How does an antibody grip a surface where greasy side chains sit among charged and polar ones? On this target, a thioredoxin-like fold domain-containing protein from Gammaproteobacteria, the site spans a helix, several strands and a loop. Covering its hydrophobic groups can also strip water from their polar neighbours, which then need new partners.

The target sequence: MRITLVKKVLADGQDCRKCRDVMERLERGDHLGRIDRILVADERNPGSAGWMVAQHYGVESAPFFVVHHDDGSEQVYTVFLAFVRDVLEPLGRPSP

The starting antibody Fv: VH: QVQLVQSGAEVKKPGSSVKVSCKASGYTVTSYMMEWVRQAPGQGLEWMGIIFLKTKRGDYNQRFKGRVTITADESTSTAYMELSSLRSEDTAVYYCARLGNPYGLFLSLWGQGTLVTVSS VL: DIVMTQTPLSLSVTPGQPASISCRSSQSLSEDFFPFFVHWYLQKPGQSPQLLIYEVSNRYSGVPDRFSGSGSGTDFTLKISRVEAEDVGVYYCMQTLQSPRTFGQGTKLEIK

Structure prediction before any mutation:
């Protein structure tokens, strides 16, 4: 299983507020190491990698997560608490 | 076997259009983004654009926007690239390529290429 | 557009000797946590390009361990520790940080 996070960067170069909140929650819960890739959806650049992935999955907002399973199936999470409940909680806390 | 098989070589007149097909087999086509890259004789690689299968929209290199249309038919697992208003400078080998899924942004699988020759 | 500049453009190598190819971008390709936006391809004579190295330093399936990649920021390198005859062709770096995706000019590797 692999996890991609797409976060939004605003025109001033800073992460969007919701993106900062998600990153802080992932760090406090010791889950940041479970994220295999972070892609940036840059407001100044509609061709940025995060926006290209968003278009592929039909997602209009960031942050969001894509969970890629070994069998090729995928799930998209646009609600952080659903991602926590359905993905992070079953995995438990990472070992040191 | 996972593969991309493209339509055969074409010879076209300036001002006409060409439509190259790319049939995917051995995998679920909607699970991957597909891109088009061309290579003029003796030259390097040039990215043309991508098709986003969920929205059925293309994103194109601005150099080609207005002349290139990339589409896909999910029922036949076939992608298409159409280039209009052809010029002699459009003589090239045209490749379809699949991104390395699921989160990859790199081209892991390439078609065999289609030579398009534009001459009067 | 992000310009990818390869050096050298041509390389002639005695079999068994090392080779190094540099790729420099016109802007930083590093993001927080993940500087993974550079990939390397080999196009052997008469063939389609094939993936060698993805995400800066990962060898693609079936690629010999004599190939390695490294770099960050604007500077990226492909190394071949011992060149073999089958390594002949043109090497391209590619950036995928943003659209349009862009390639380096290519580096032709020949055996002397």
């Amino acid at each position: 299983m692999r996890i991609t996070l797409v976060k939004k960067v605003l025109a001033d170069g800073q992460d969007c507020r919701k993106c900062r909140d998600v990153m802080e929650r992932l760090e406090r819960g010791d889950h940041l190491g479970r994220i295999d890739r972070i892609l940036v959806a840059d407001e100044r650049n509609p061709g940025s990698a995060g926006w290209m992935v968003a278009q592929h999955y039909g997602v209009e907002s960031a942050p969001f997560f894509v969970v890629h399973h070994d069998d090729g199936s995928e799930q998209v999470y646009t609600v952080f608490l659903a991602f926590v409940r359905d993905v992070l909680e079953p995995l438990g806390r990472p070992s040191p | 076997q996972v593969q991309l098989v493209q339509s055969g070589a074409e010879v076209k007149k300036p001002g006409s259009s060409v439509k190259v097909s790319c049939k995917a087999s051995g995998y679920t086509v909607t699970s991957y983004m597909m891109e088009w890259v061309r290579q003029a004789p003796g030259q390097g690689l040039e990215w043309m654009g991508i098709i986003f299968l969920k929205t059925k929209r293309g994103d194109y290199n601005q150099r080609f926007k207005g002349r290139v249309t990339i589409t896909a038919d999910e029922s036949t697992s076939t992608a298409y690239m159409e280039l209009s208003s052809l010029r002699s400078e459009d003589t090239a080998v045209y490749y379809c390529a699949r991104l390395g899924n699921p989160y990859g942004l790199f081209l892991s699988l390439w078609g065999q290429g289609t030579l398009v020759t534009v001459s009067s | 557009d992000i310009v990818m500049t390869q050096t050298p453009l041509s390389l002639s190598v005695t079999p068994g000797q090392p080779a190094s190819i540099s790729c420099r971008s016109s802007q930083s390709l590093s993001e927080d946590f993940f500087p993974f936006f550079v990939h390397w391809y080999l196009q052997k004579p008469g063939q389609s390009p094939q993936l060698l190295i993805y995400e800066v330093s990962n060898r693609y399936s079936g690629v010999p361990d004599r190939f390695s990649g490294s770099g960050s920021g604007t500077d990226f390198t492909l190394k071949i520790s011992r060149v073999e005859a089958e390594d002949v062709g043109v090497y391209y770096c590619m950036q995928t940080l943003q659209s349009p995706r862009t390639f380096g000019q290519g580096t032709k590797l020949e055996i002397k």

All structures and outcomes here are computed, not measured. Numbering is sequential along each chain rather than following an antibody scheme. Binder residues are labelled heavy or light, and all others belong to the target.

At the start, heavy Met33, Ile50 and Phe52 lie against the target's helix around Met52 and His56, while light Glu55 forms a salt bridge with target Arg37. Each round alters the best design so far, and its changes carry forward only if the result ranks better.

## Round 1

What happens with heavy M33F and heavy Y103F?

Prediction: The design ranks far worse. Beforehand, heavy Met33 rests on His56 and heavy Tyr103 hydrogen-bonds to Arg2. One change swaps a flexible side chain for a rigid ring and the other removes a hydroxyl, but the variant cannot be placed reliably, so the cause stays open.

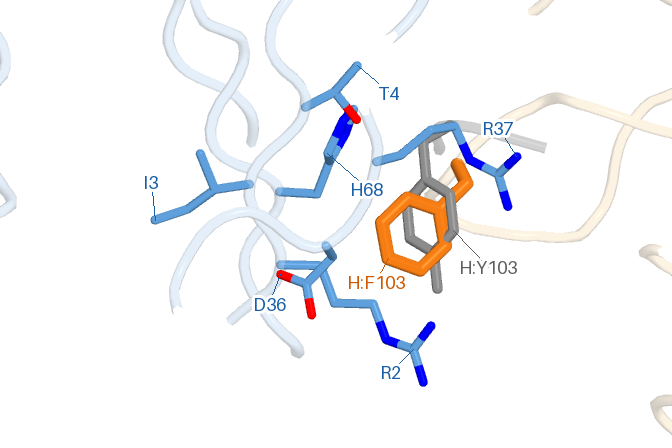
Heavy Y103F laid onto the earlier pose, with the old side chain gray, the new one orange and target residues, including Arg2, Arg37 and His68, blue. Here and below, any dashes link polar atoms that lie close in one sampled model; the discussion ignores those that don't recur across predictions.

## Round 2

How do two valines fare, heavy I50V and light Q98V?

Prediction: A much weaker binder is expected. Heavy Ile50 touches Met52, and light Gln98 hydrogen-bonds to Asn45. Valine is shorter than either and has no polar side-chain group, so both contacts may suffer, though no trustworthy pose confirms it.

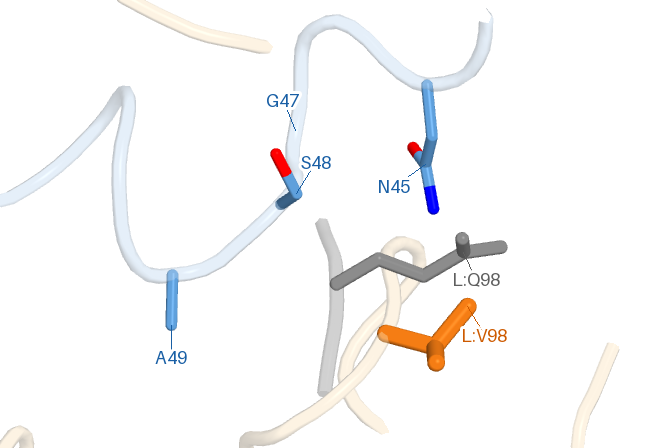
Light Q98V beside target Asn45, Gly47 and Ala49.

## Round 3

What if heavy Y103F comes with heavy G104R?

Prediction: This pair ranks worse. Heavy Gly104 has no lasting contact, and arginine adds bulk and positive charge beside heavy Tyr103, which leans on Arg2 and Arg37. The new binding geometry is uncertain, so contacts cannot explain the drop.

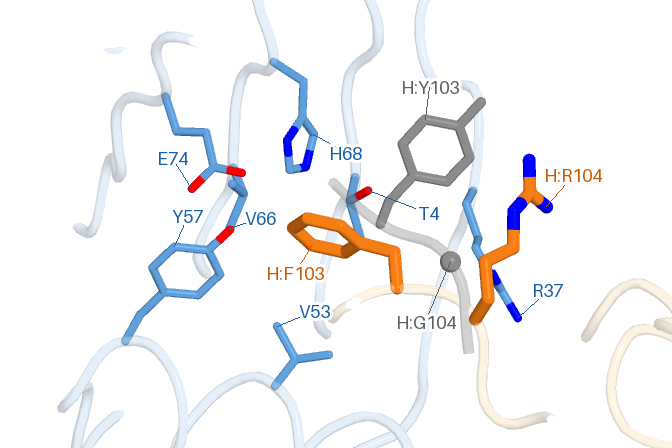
Heavy Y103F and G104R with target Arg37, Tyr57 and His68.

## Round 4

Do heavy T30S and heavy L105V make a difference?

Prediction: They rank far worse. Heavy Thr30 only grazes His56, while heavy Leu105 sits against Leu39. Each change removes a carbon and might loosen the packing, but there is no dependable structure to check.

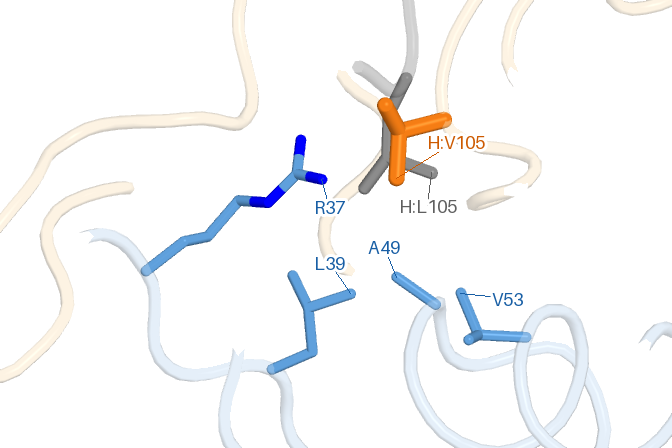
Heavy L105V near target Leu39, Ala49 and Val53.

## Round 5

What comes of heavy K54R with light F34Q?

Prediction: The design ranks better, and both changes stay. Heavy Arg54 keeps the lysine's contact with Tyr57, gives up His56 and gains a salt bridge to Glu74. Light Phe34 lies across Asp36, Arg37 and Ile38, whereas glutamine settles on Ile38 and hydrogen-bonds to its backbone. An amide plausibly suits this polar stretch, although either change could be responsible.

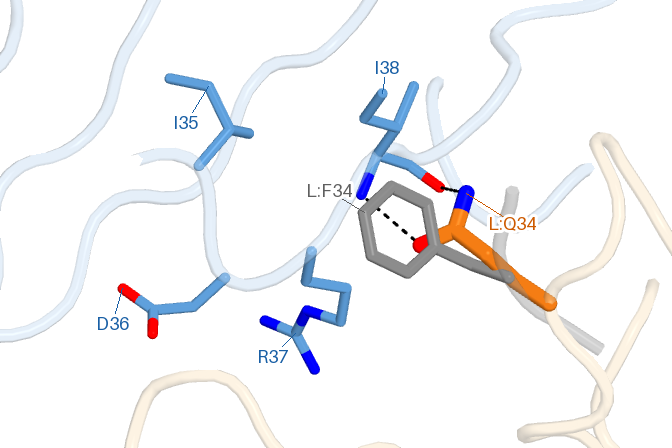
Light F34Q alongside target Asp36, Arg37 and Ile38.

## Round 6

How about heavy Y103F, heavy L105E and light Q34I?

Prediction: This should be a far weaker binder. Isoleucine cannot reproduce light Gln34's hydrogen bond, heavy Tyr103 loses its hydroxyl, and a charge replaces heavy Leu105, which brushes Arg37, Leu39 and Ala49. Any of these could hurt, and the variant's placement is unresolved.

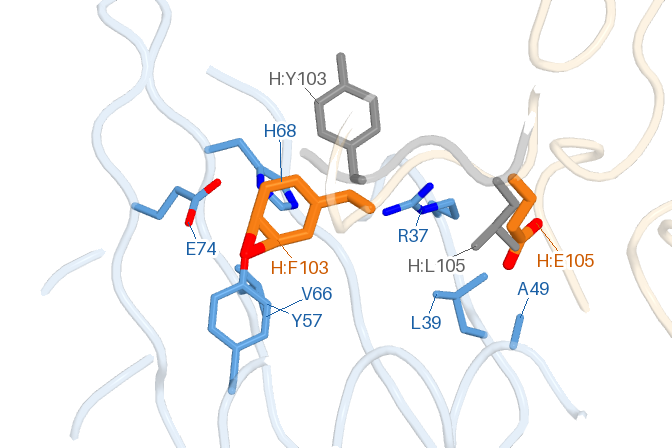
Heavy Y103F and L105E with target Arg37, Leu39 and Tyr57.

## Round 7

Where do heavy G104R, light E31D and light F33G lead?

Prediction: A stronger binder is expected, so all three carry forward. Light Asp31 touches Val40 as the glutamate does, and light position 33 has no stable contact before or after. Heavy Arg104 sits near Arg2 and Arg37, which ought to repel it. The benefit may be indirect, since heavy Pro102 now meets His56 and Tyr57, and heavy Arg54 bonds to the His56 backbone.

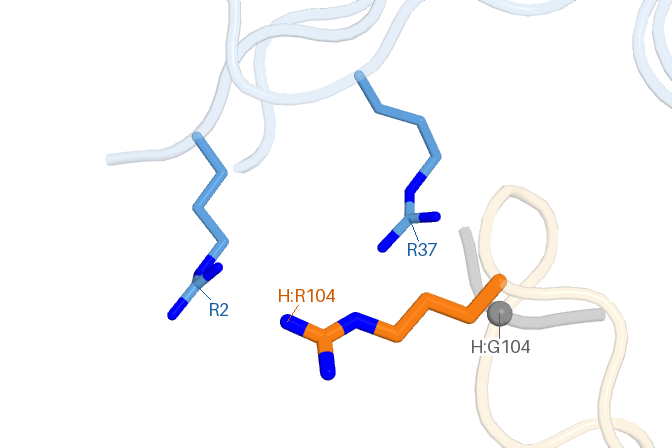
Heavy G104R near target Arg2 and Arg37.

## Round 8

What do light E55Q and light L97V do?

Prediction: Together they rank worse. Neutral glutamine loses light Glu55's salt bridge to Arg37, a likely cost. The backbone at light position 97 switches its hydrogen bond from Ala49 to Asn45, and the antibody shifts, taking heavy Arg54 and Pro102 off target Tyr57.

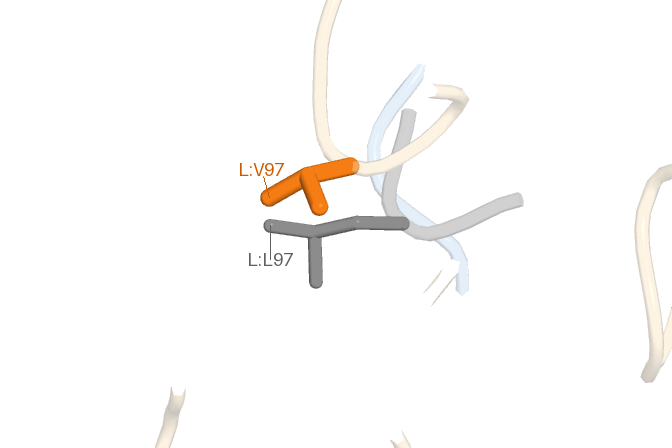
Light L97V, with no target residue close enough to draw.

## Round 9

What if heavy M33F is paired with light S99T?

Prediction: This combination ranks better and is kept. Heavy position 33 moves from His56 to Met52 and Gln55, while light Thr99 stays on Gly47 without the serine's backbone hydrogen bond. As the pose shifts, heavy Thr55 bonds to Gln55, and heavy Tyr103 gains packing against Val53 and a hydrogen bond to Tyr57. Heavy M33F also appears in round 1, a reminder that a losing pair need not condemn both members.

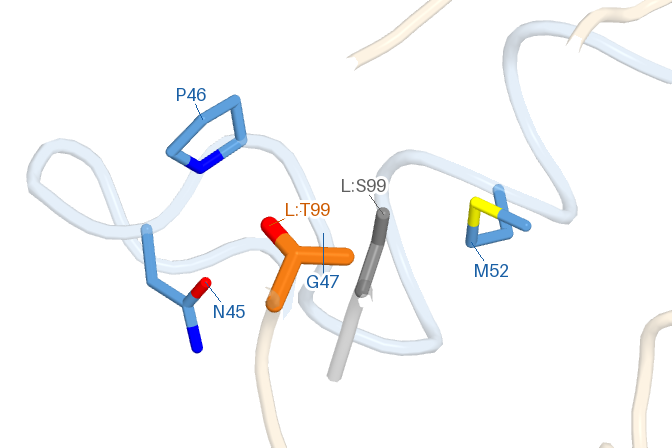
Light S99T beside target Asn45, Pro46 and Gly47.

## Round 10

How does the design take heavy Y103S and light E55D?

Prediction: It ranks far worse. Light Asp55 preserves the salt bridge to Arg37, which points suspicion at the missing ring. Heavy Tyr103 nestles among Thr4, Val53, Tyr57, Val66 and His68, and of these serine reaches only His68. Its new backbone hydrogen bond to Arg37 apparently cannot compensate.

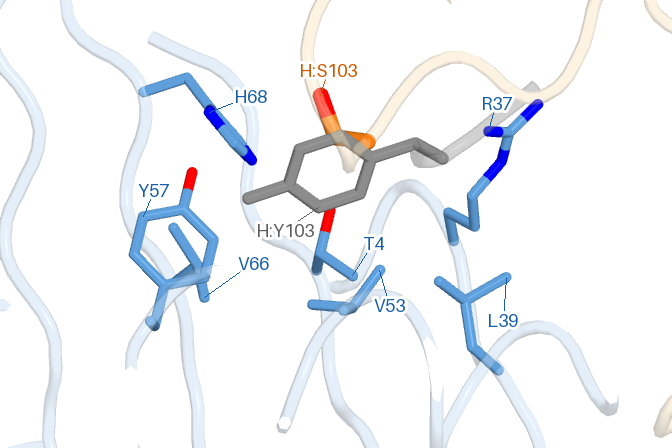
Heavy Y103S among target Thr4, Val53, Tyr57 and His68.

## Round 11

What follows from heavy I50L, T55K and D59K?

Prediction: Expect a much weaker binder. In the best design so far, heavy Ile50 contacts Met52, heavy Thr55 bonds to Gln55 and heavy Asp59 skims Pro46. Different branching and two long, positive side chains could disturb that arrangement, but no credible pose emerges.

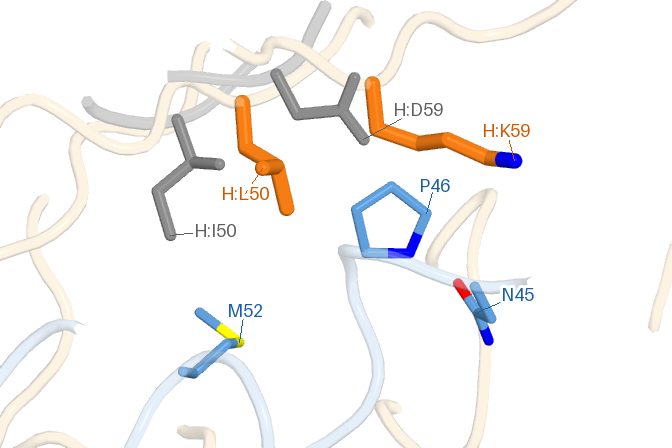
Heavy D59K and I50L with target Asn45, Pro46 and Met52.

## Round 12

And heavy P102L together with heavy Y103F?

Prediction: The result ranks better and becomes the best design so far. Heavy Leu102 adds Met52 to the proline's contacts with Val53 and His56. Heavy Phe103 gives up the Tyr57 hydrogen bond and the Val66 contact, but stays in its pocket and picks up Leu39. Hydrophobic packing may outweigh the lost bond. The earlier losses involving heavy Y103F come with different partner changes and before round 9's shift.

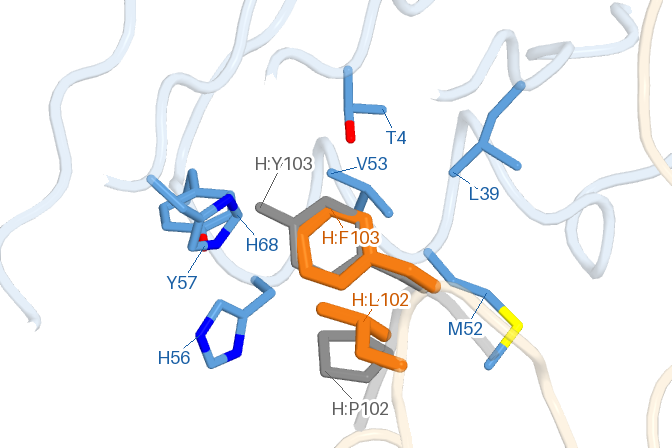
Heavy Y103F and P102L amid target Leu39, Met52, Val53 and Tyr57.

## Round 13

What is the effect of heavy F52S and light G33L?

Prediction: The variant ranks far worse. Heavy Phe52 covers Gln55 and His56, serine holds neither, and heavy Thr55 loses its bond to Gln55 as well. Light Leu33 makes fuller contact with Ile38 than glycine does, but that seems a poor trade for uncovering the helix.

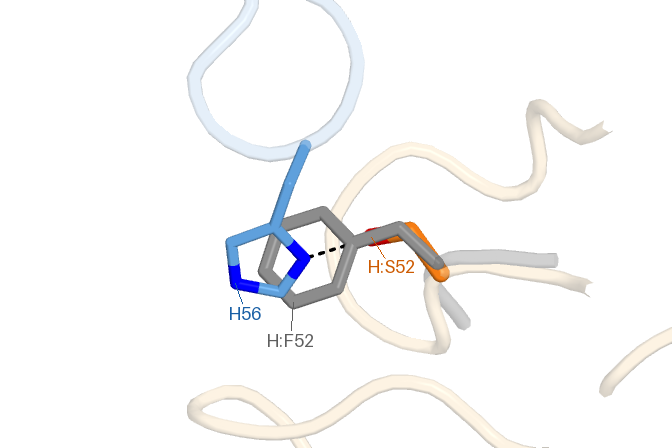
Heavy F52S near target His56, with the old binder laid onto the new pose.

## Round 14

How do heavy F33Y, light P35N and light F37Y fare?

Prediction: They are expected to give a stronger binder, and all are retained. Heavy Tyr33 still rests on Met52 and adds hydrogen bonds to that residue's backbone and to Gln55. Light Asn35 bonds to Arg37 and the Ile38 backbone, which proline merely skims. Light Tyr37 keeps the Ala49 contact, and light Asp32 gains a salt bridge to Lys7. Adding polar partners while preserving packing probably explains the gain.

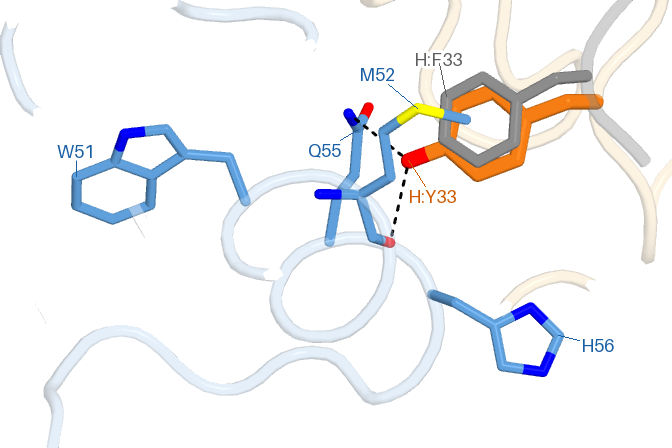
Heavy F33Y against target Met52, Gln55 and His56.

## Round 15

What about heavy F52L with light D31Y and D32G?

Prediction: This set ranks far worse. Heavy Leu52 still touches Gln55 and His56, and light Tyr31 keeps Val40 while adding a hydrogen bond to Asp42. However, light Gly32 cannot pair with Lys7, and both heavy Phe103 and light Asn35 lose their bonds to Arg37. Those polar losses are plausible causes.

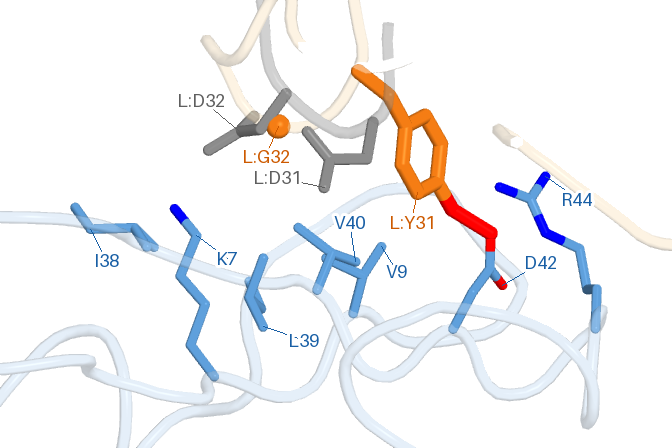
Light D31Y and D32G near target Lys7, Val40 and Asp42.

## Round 16

What happens when heavy L105I joins light D31E and D32G?

Prediction: The design is expected to be a far weaker binder. Heavy Ile105 meets Ala49 and Met52 just as leucine does. The longer light Glu31 stays on Val40 but brings its negative charge close to Asp42. The Lys7 salt bridge and the same Arg37 hydrogen bonds vanish again, suggesting that this polar network matters.

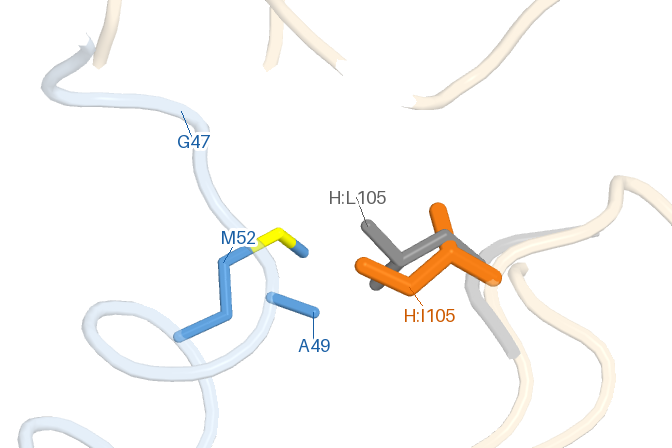
Heavy L105I beside target Gly47, Ala49 and Met52.

## Round 17

Where do heavy F103V, light E55W and light T99H leave the design?

Prediction: It ranks far worse. Heavy Val103 touches Arg37 and Leu39 but lacks the ring's reach to Thr4, Val53, Tyr57 and His68. Light Trp55 lies against Arg37 with no charge to offer, while light His99 keeps the threonine's contacts. The vacated pocket and lost salt bridge are the likeliest costs.

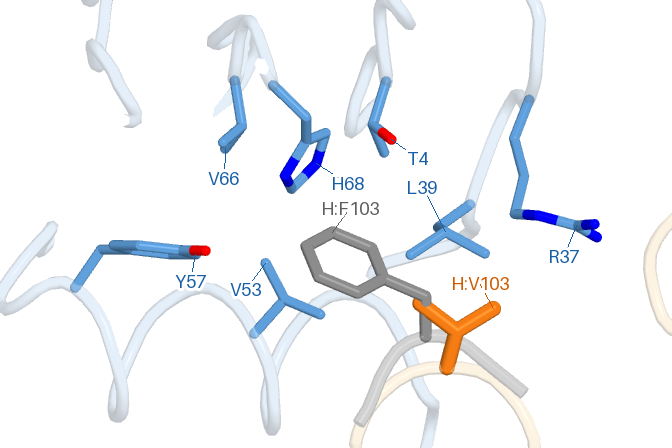
Heavy F103V with target Arg37, Leu39, Val53 and Tyr57.

## Round 18

What do heavy F52I and light D32G bring?

Prediction: A weaker binder is expected. Heavy Ile52 holds Gln55 but lets go of His56, and light Gly32 forfeits the Lys7 salt bridge. Heavy Tyr33 picks up His56, yet it and heavy Thr55 lose their hydrogen bonds to Gln55. Either change could account for the decline.

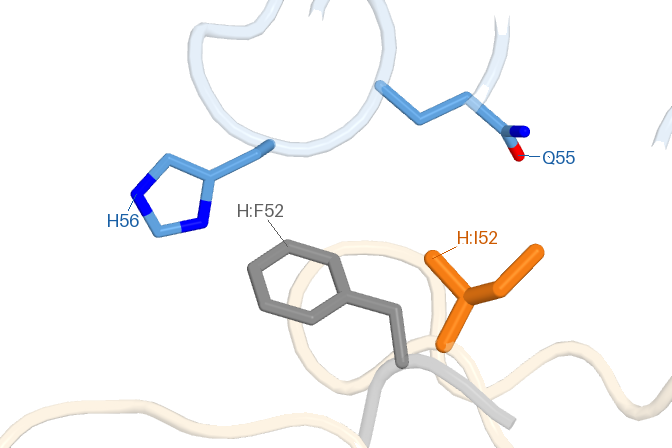
Heavy F52I next to target Gln55 and His56.

## What this target wants

The best design overall comes from round 14 and ranks far better than the start. It carries heavy M33Y, K54R, P102L, Y103F and G104R, with light E31D, F33G, F34Q, P35N, F37Y and S99T.

Its sequence: VH: QVQLVQSGAEVKKPGSSVKVSCKASGYTVTSYYMEWVRQAPGQGLEWMGIIFLRTKRGDYNQRFKGRVTITADESTSTAYMELSSLRSEDTAVYYCARLGNLFRLFLSLWGQGTLVTVSS VL: DIVMTQTPLSLSVTPGQPASISCRSSQSLSDDGQNFYVHWYLQKPGQSPQLLIYEVSNRYSGVPDRFSGSGSGTDFTLKISRVEAEDVGVYYCMQTLQTPRTFGQGTKLEIK

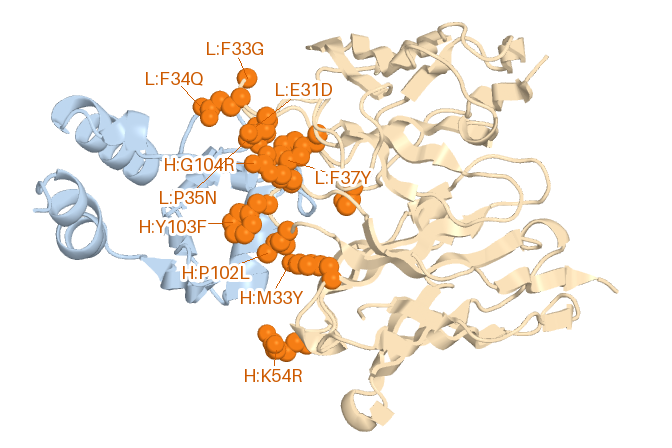
The whole final complex, with the target pale blue, the binder pale orange and side chains that differ from the start as orange spheres.

The predictions favor a hydrophobic centre supplied by the heavy chain. An aromatic ring at heavy 103 fills the pocket lined by Thr4, Leu39, Val53, Tyr57 and His68, and needs no hydroxyl in the final setting. Along the helix, they favor phenylalanine at heavy 52 over Gln55 and His56, a ring that can hydrogen-bond at heavy 33, and aliphatic side chains at heavy 50, 102 and 105 around Met52.

From the light chain they favor polar partners: acids at light 32 and 55 for Lys7 and Arg37, and an amide at light 35 for Arg37 and the Ile38 backbone. Light 97 to 99 and light Arg101 hold the target's loop at Asn45 and Gly47, largely through hydrogen bonds involving backbone.

Designs rank worse when they lose the ring at heavy 52 or 103, remove the charge at light 32 or 55, or replace heavy Ile50 or Leu105, so those are the moves to avoid. Because every round combines changes, these preferences are inferred from recurring patterns, and no single change is tested alone.